# Side-chain replacements in a nanobody against a Synechococcus SRPBCC protein

The surface covered by the nanobody has two parts: the N-terminus of the target with the strand that follows it, and a loop leading into a helix much later in the chain. The target is an SRPBCC domain-containing protein from an unclassified Synechococcus.

Target sequence: MTISLQHSINVNASPATVYQALTNLDQIARWHCGQVNGEVAIGQTLTLESDEGPTFTWTTRELIPSSKIVQQCTQGPGSSTGKALTFQLRESGQHTSIELSHDGWDPADPHLPRCNTHWGHVLHRLKAYVDQ

Starting nanobody sequence: QVKLEESGGGLVQAGGSLRLSCAASGRTSSINAVGWFRQTPGKERELVAAIVFSINLTHYADSVKGRFTISRDNAKSTVYLQMNSLKPEDTAVYYCAAREKGSKEDYWGPGTQVTVSS

Predicted complex (target, then binder):
Amino acid sequence: MTISLQHSINVNASPATVYQALTNLDQIARWHCGQVNGEVAIGQTLTLESDEGPTFTWTTRELIPSSKIVQQCTQGPGSSTGKALTFQLRESGQHTSIELSHDGWDPADPHLPRCNTHWGHVLHRLKAYVDQ
Amino acid sequence: QVKLEESGGGLVQAGGSLRLSCAASGRTSSINAVGWFRQTPGKERELVAAIVFSINLTHYADSVKGRFTISRDNAKSTVYLQMNSLKPEDTAVYYCAAREKGSKEDYWGPGTQVTVSS
């Protein structure tokens, strides 16, 4: 039994603006709390170090400009490796709907509640950045 | 031990509805998730819907989103699958599975046949 964590947030920016905030390294570095290294491109890795948390390495698997980013964790703590992270961007009136899916979870994993909260926090940081 | 029993399967016309029940007995207090799977001949079991109790999360396969609803009656130790707008492609044996907190193994029910005629 494998499930997905799913989150949604509306932001006051175009899908193109949100896509750049998620894929441009200089922009990621402005809203991520920690060190950012690497690149967001198919087959390339992005390493995100948190100021007071674990380090994750994401390998980009799919990019559809202004629409979709798919990344797979290739290095991280606990059971993180192998889980896929998808951002789906959809225009909704004057806003963009950002739908996040974090796939590959065992529902018995004790970290599930904490990670569920984490993605909510991440989306709110992204919103604060792109809404300015 | 946990024992599961499905009910509510049967024959229904396309566009119709069925409600499956998964009744749990035994040591049910440790169950943290229940999933509905389906299997057609020659294919692997496919997760259709799941409910995770600790965070009140529901999960659906793309093929059933908007048509199927998973729900829980904690007082009866029962999980339901409401299946609406049924299609012939939904024809399968439906199994419920339960996952205990901290476990890597599922408990399985014996399955119930759902047949959707065109």

All structures and effects described here come from computation, and none has been measured experimentally. Residues are numbered sequentially along each chain, without an antibody numbering scheme. Each variant is made from, and compared with, the best design so far, called the template. The first template is the starting nanobody, which cannot be placed on the target with confidence.

## R99N

R99N, in the binder's CDR3, is predicted to be damaging. It exchanges a long, positively charged side chain for a short, neutral amide. Neither design has a reliable binding position, so there are no contacts to explain the difference. Arg99 stays.

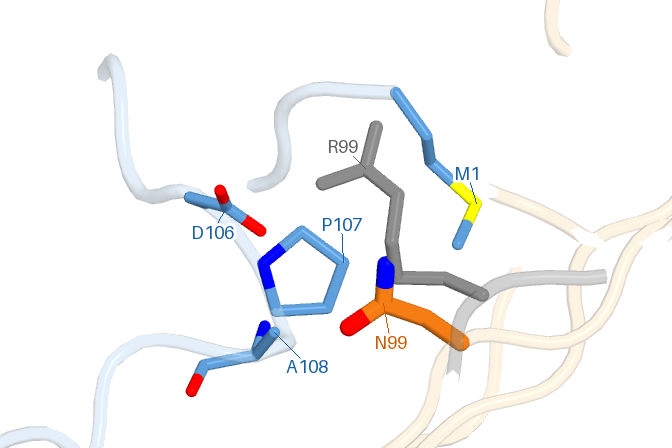
R99N, with the old side chain in gray, the new one in orange and target Met1, Asp106, Pro107 and Ala108 in blue. Here and below, any dashes link polar atoms that lie close in one sampled model; the description keeps to bonds found in a majority of the models.

## S54N

The CDR2 replacement S54N is expected to help. With Ser54 the placement of the nanobody is uncertain, whereas with Asn54 a credible complex emerges, in which the new residue just grazes target Pro113. Asparagine carries a polar group farther from the backbone than serine does, but so faint a contact does not account for the gain. This variant becomes the template.

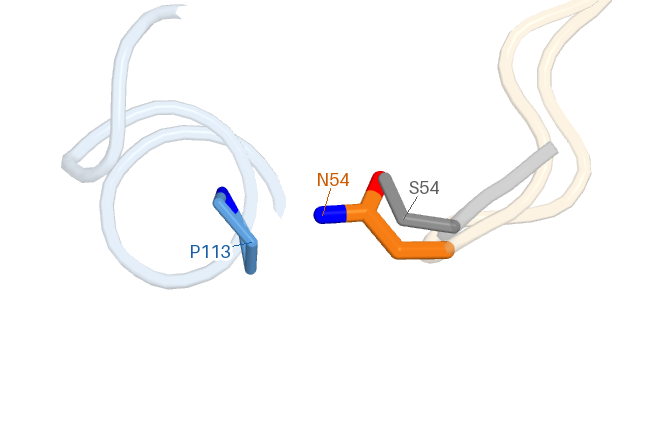
S54N beside target Pro113.

## A50V

A50V, at the start of CDR2, is expected to hurt. Binder Ala50 lies just within reach of target Met1 and Ile3, and a larger hydrophobic group might seem suited to such neighbours. With valine, however, the model no longer settles on a binding position, suggesting that there is little room for a branched side chain. Ala50 is kept.

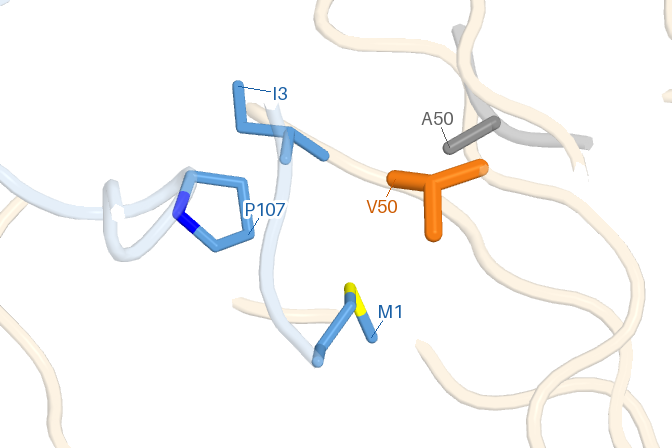
A50V with target Met1, Ile3 and Pro107.

## A50Y

At the same position, A50Y is predicted to be severely damaging. The light contacts of alanine with target Met1 and Ile3 give way to an uncertain complex. A plausible reading is that the aromatic ring needs space that the target's N-terminal segment occupies. The template is unchanged.

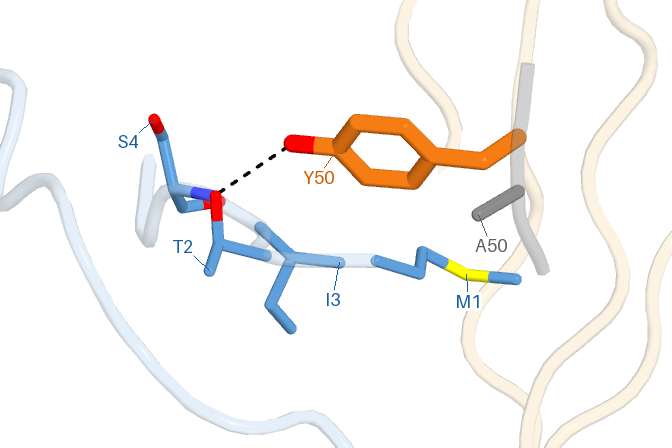
A50Y with target Met1, Thr2, Ile3 and Ser4.

## D106S

D106S, in the binder's CDR3, is expected to hurt greatly. Binder Asp106 only brushes target Met1 in the template, yet the serine variant cannot be placed reliably. The carboxylate may offer the target's N-terminus an electrostatic partner that a short, neutral side chain cannot, although the slight contact does not establish this. The aspartate is retained.

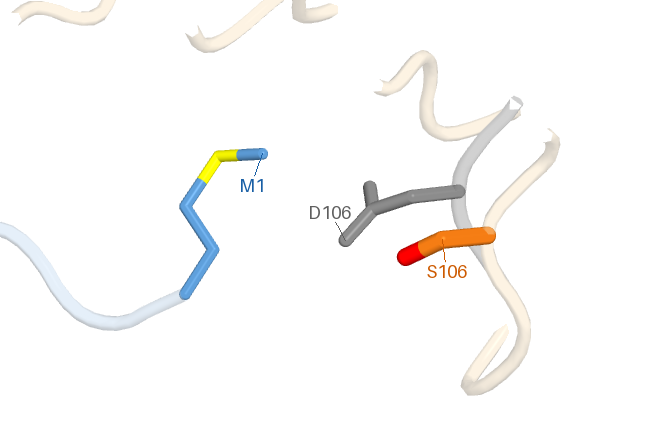
The binder replacement D106S beside target Met1.

## R99S

The prediction for R99S, also in CDR3, is that it is highly damaging. In the current template, binder Arg99 forms a salt bridge with target Asp106 and rests against target Ala108. Serine has neither the charge nor the reach to do the same, and no dependable complex is found. Losing these properties could also explain the earlier result with asparagine. Arg99 again stays.

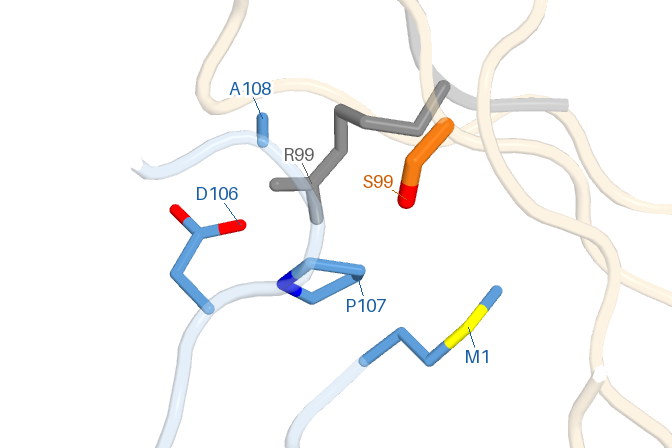
R99S with target Met1, Asp106, Pro107 and Ala108.

## A50W

A50W is expected to hurt badly. Tryptophan puts the largest side chain where the CDR2 alanine lightly meets target Met1 and Ile3, and the binding position becomes uncertain. Valine, tyrosine and tryptophan all fare worse than alanine, the aromatics by far, which points to a limit on size. The template keeps Ala50.

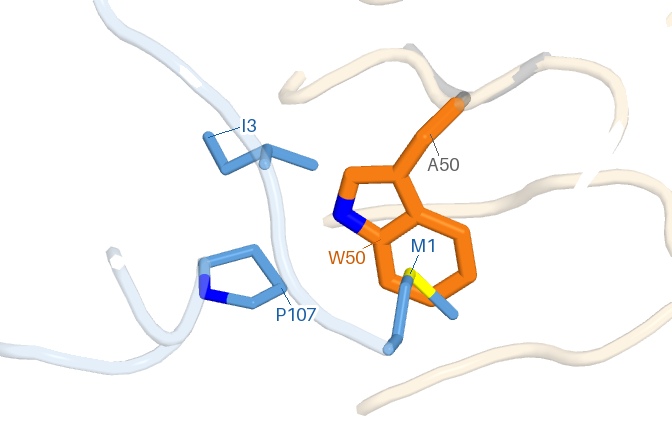
A50W laid onto the earlier design's pose, with target Met1, Ile3 and Pro107.

## A33I

In CDR1, A33I is predicted to be strongly damaging. Binder Ala33 sits against target Pro107, a compact nonpolar pairing, whereas the isoleucine variant has no trustworthy placement. Isoleucine is also nonpolar, so its bulk is the likelier cause, perhaps holding CDR1 away from the target loop. The replacement is discarded.

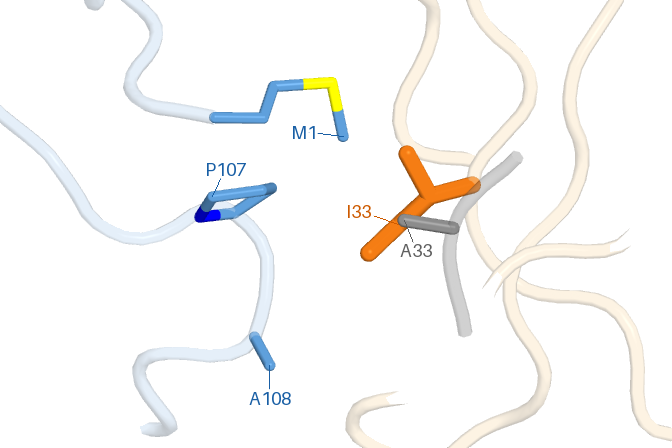
A33I with target Met1, Pro107 and Ala108.

## I55F

I55F, in CDR2, is predicted to be tolerated, with no clear gain or loss. Phenylalanine lies against Leu112 and Pro113 of the target helix, as isoleucine does, so this hydrophobic patch appears to accept either shape.

Elsewhere, binder Tyr60 gains a backbone hydrogen bond to target Gln6, and binder Asp106 gains a hydrogen bond to the backbone of target Met1. Binder Arg99 shifts its packing from target Ala108 to Pro107. These rearrangements bring no net benefit, and Ile55 remains.

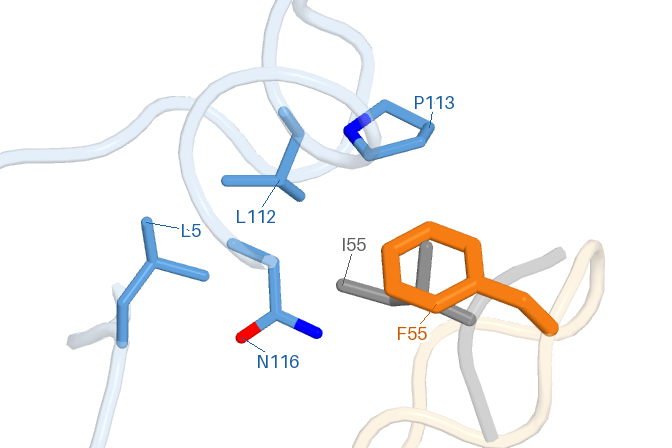
I55F with target Leu5, Leu112, Pro113 and Asn116.

## L57F

Farther along CDR2, L57F is expected to hurt severely. Binder Leu57 makes an aliphatic contact with Leu5 on the target strand, and with phenylalanine the complex is no longer well defined. Hydrophobicity alone seems insufficient here, possibly because a broad, rigid ring cannot fit where leucine does. Leu57 is kept.

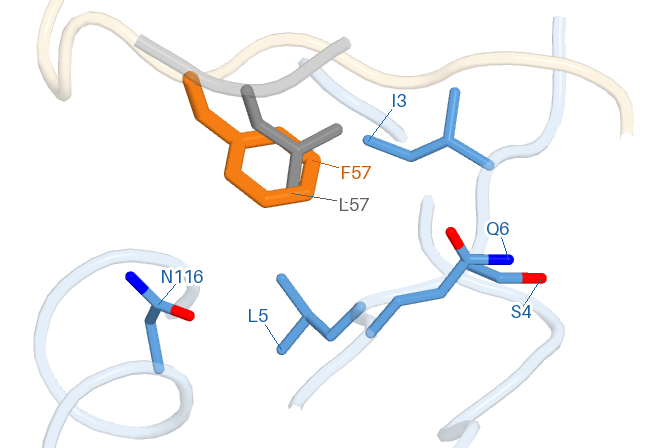
L57F with target Ile3, Ser4, Leu5, Gln6 and Asn116.

## S103G

The CDR3 replacement S103G is predicted to be advantageous. Serine and glycine both make only marginal contact with target Ala108, so the contacts leave the improvement unexplained. One possibility is that the serine hydroxyl is unfavorable in this part of the loop. Gly103 joins Asn54 in the template.

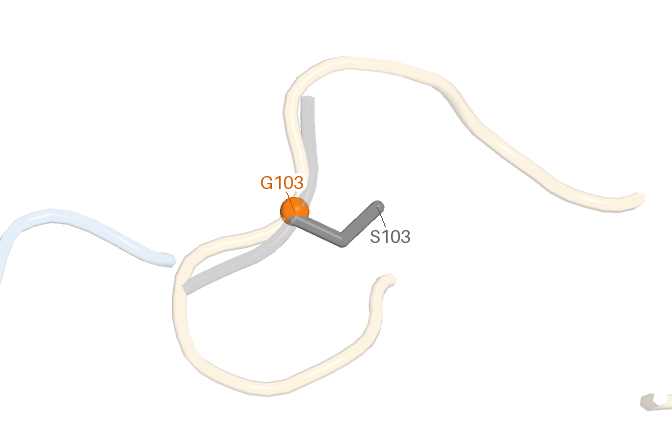
S103G, with no target residue close enough to be drawn.

## H59N

H59N, in CDR2, is expected to help greatly. Binder His59 packs against target Ile3 and forms a hydrogen bond to the backbone of target Ser4. Asn59 preserves both interactions and also packs against Ser4, while binder Val52 loses its contact with target Pro107.

The smaller amide may let the nanobody sit more closely along the strand while still satisfying its backbone. Asn59 is carried forward with Asn54 and Gly103.

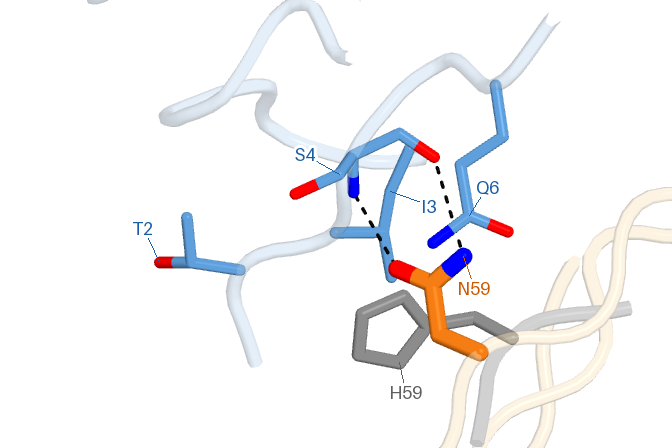
H59N with target Thr2, Ile3, Ser4 and Gln6.

## V52Y

V52Y, another CDR2 replacement, is predicted to be very damaging. Binder Val52 nestles against target Ile3, but with tyrosine the model finds no convincing arrangement. Since binder Asn59 also contacts Ile3, a large ring probably crowds an already occupied part of the interface. Val52 stays.

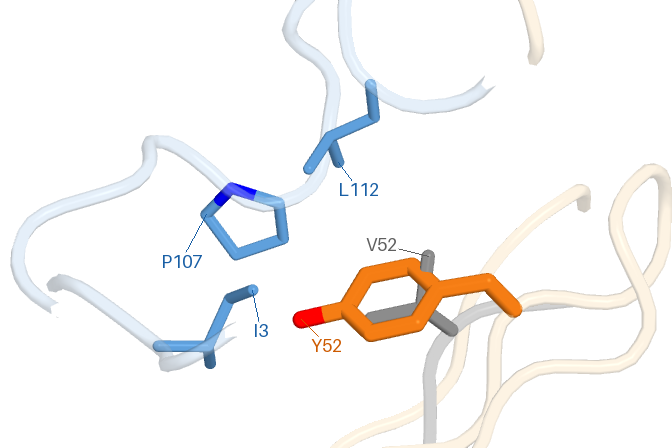
V52Y with target Ile3, Pro107 and Leu112.

## N59L

Making the replacement N59L in CDR2 is expected to hurt a great deal. Asparagine contacts target Ile3 and Ser4 and bonds to the Ser4 backbone, whereas the leucine variant cannot be positioned with confidence. Leucine is roughly similar in size, but its side chain cannot form hydrogen bonds. Both histidine and asparagine make this bond, which suggests that it helps align the binder with the strand. Asn59 is retained.

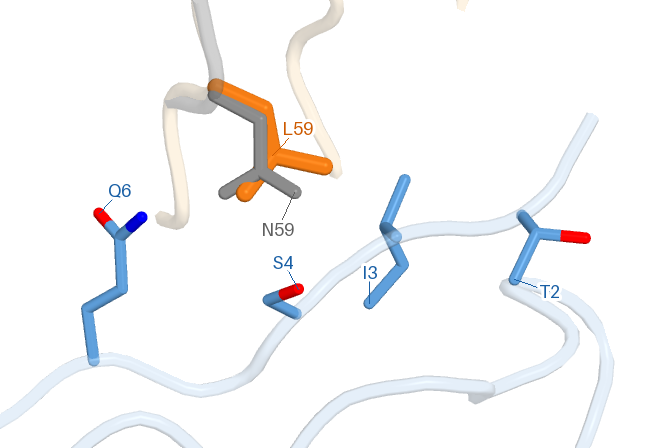
N59L laid onto the earlier design's pose, with target Thr2, Ile3, Ser4 and Gln6.

## I55L

I55L is predicted to be tolerated, leaving the design about level with the template. Leucine covers target Leu112 and Pro113 just as isoleucine does. Together with the phenylalanine variant, this implies that the exact shape of the hydrophobic group matters little at this CDR2 position. The template keeps Ile55.

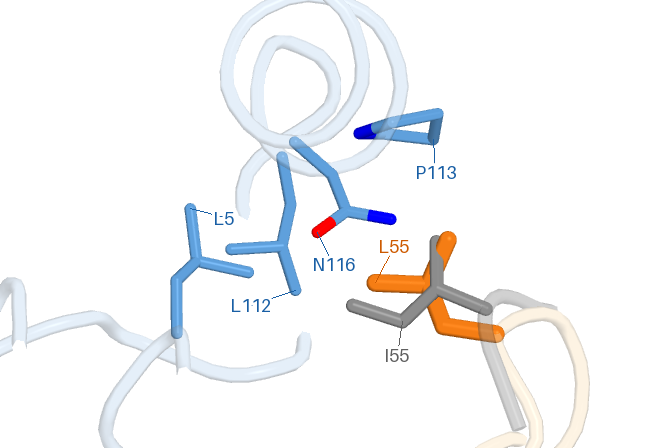
I55L with target Leu5, Leu112, Pro113 and Asn116.

## G103A

In CDR3, G103A is expected to be neutral. Glycine skims target Ala108, and alanine adds an equally faint contact with target Asp106. Because a methyl group is accepted, the earlier gain may owe more to removing the serine hydroxyl than to the flexibility of glycine. Gly103 remains.

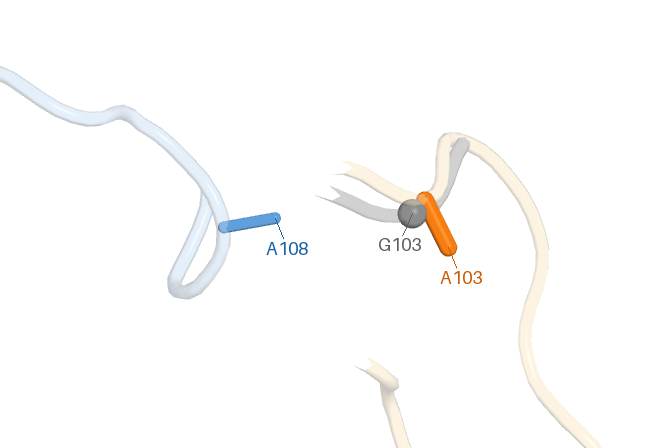
G103A beside target Ala108.

## The resulting complex

The best design overall is S54N+H59N+S103G. It is predicted to be far better than the starting nanobody, and its interface is modelled with confidence.

Final nanobody sequence: QVKLEESGGGLVQAGGSLRLSCAASGRTSSINAVGWFRQTPGKERELVAAIVFNINLTNYADSVKGRFTISRDNAKSTVYLQMNSLKPEDTAVYYCAAREKGGKEDYWGPGTQVTVSS

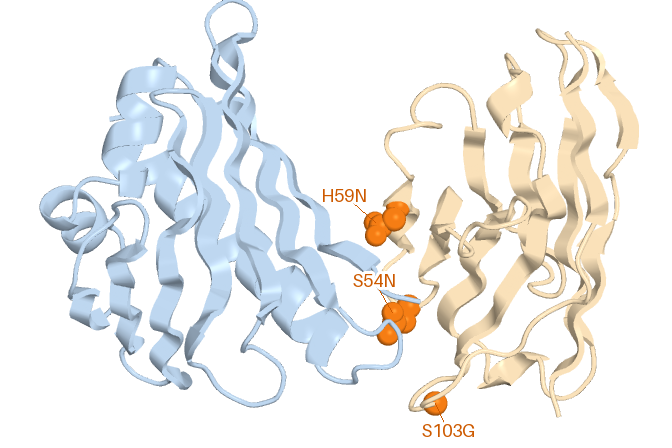
The whole final complex, with the target in pale blue, the binder in pale orange and the side chains that differ from the start as orange spheres.

## What the predictions favor

Along the target's N-terminal segment, the predictions favor modest aliphatic side chains combined with polar groups that bond to the backbone. Binder Val52 meets target Ile3, binder Leu57 meets target Leu5, and binder Asn59 bonds to target Ser4, serving much better than histidine or leucine. Target Met1 lies against binder Phe37 and Asp106, the latter also bonding to its backbone.

At the target loop, the favored partner is a long, positive side chain: binder Arg99 pairs with target Asp106 and lies along target Pro107 and Ala108. That proline also contacts the small binder Ala33, and its backbone forms a hydrogen bond with binder Asn32. The roles of binder Asn32 and Phe37 rest on the modelled contacts alone, since neither is varied.

The target helix is more permissive, accepting isoleucine, leucine or phenylalanine at binder position 55. Where contact is faint, asparagine is preferred to serine at binder position 54, and glycine or alanine suits position 103. Above all, the predictions favor a binder that avoids added bulk at positions 33, 50, 52 and 57, and that gives up neither the hydrogen bonding of position 59 nor the charged side chains at positions 99 and 106.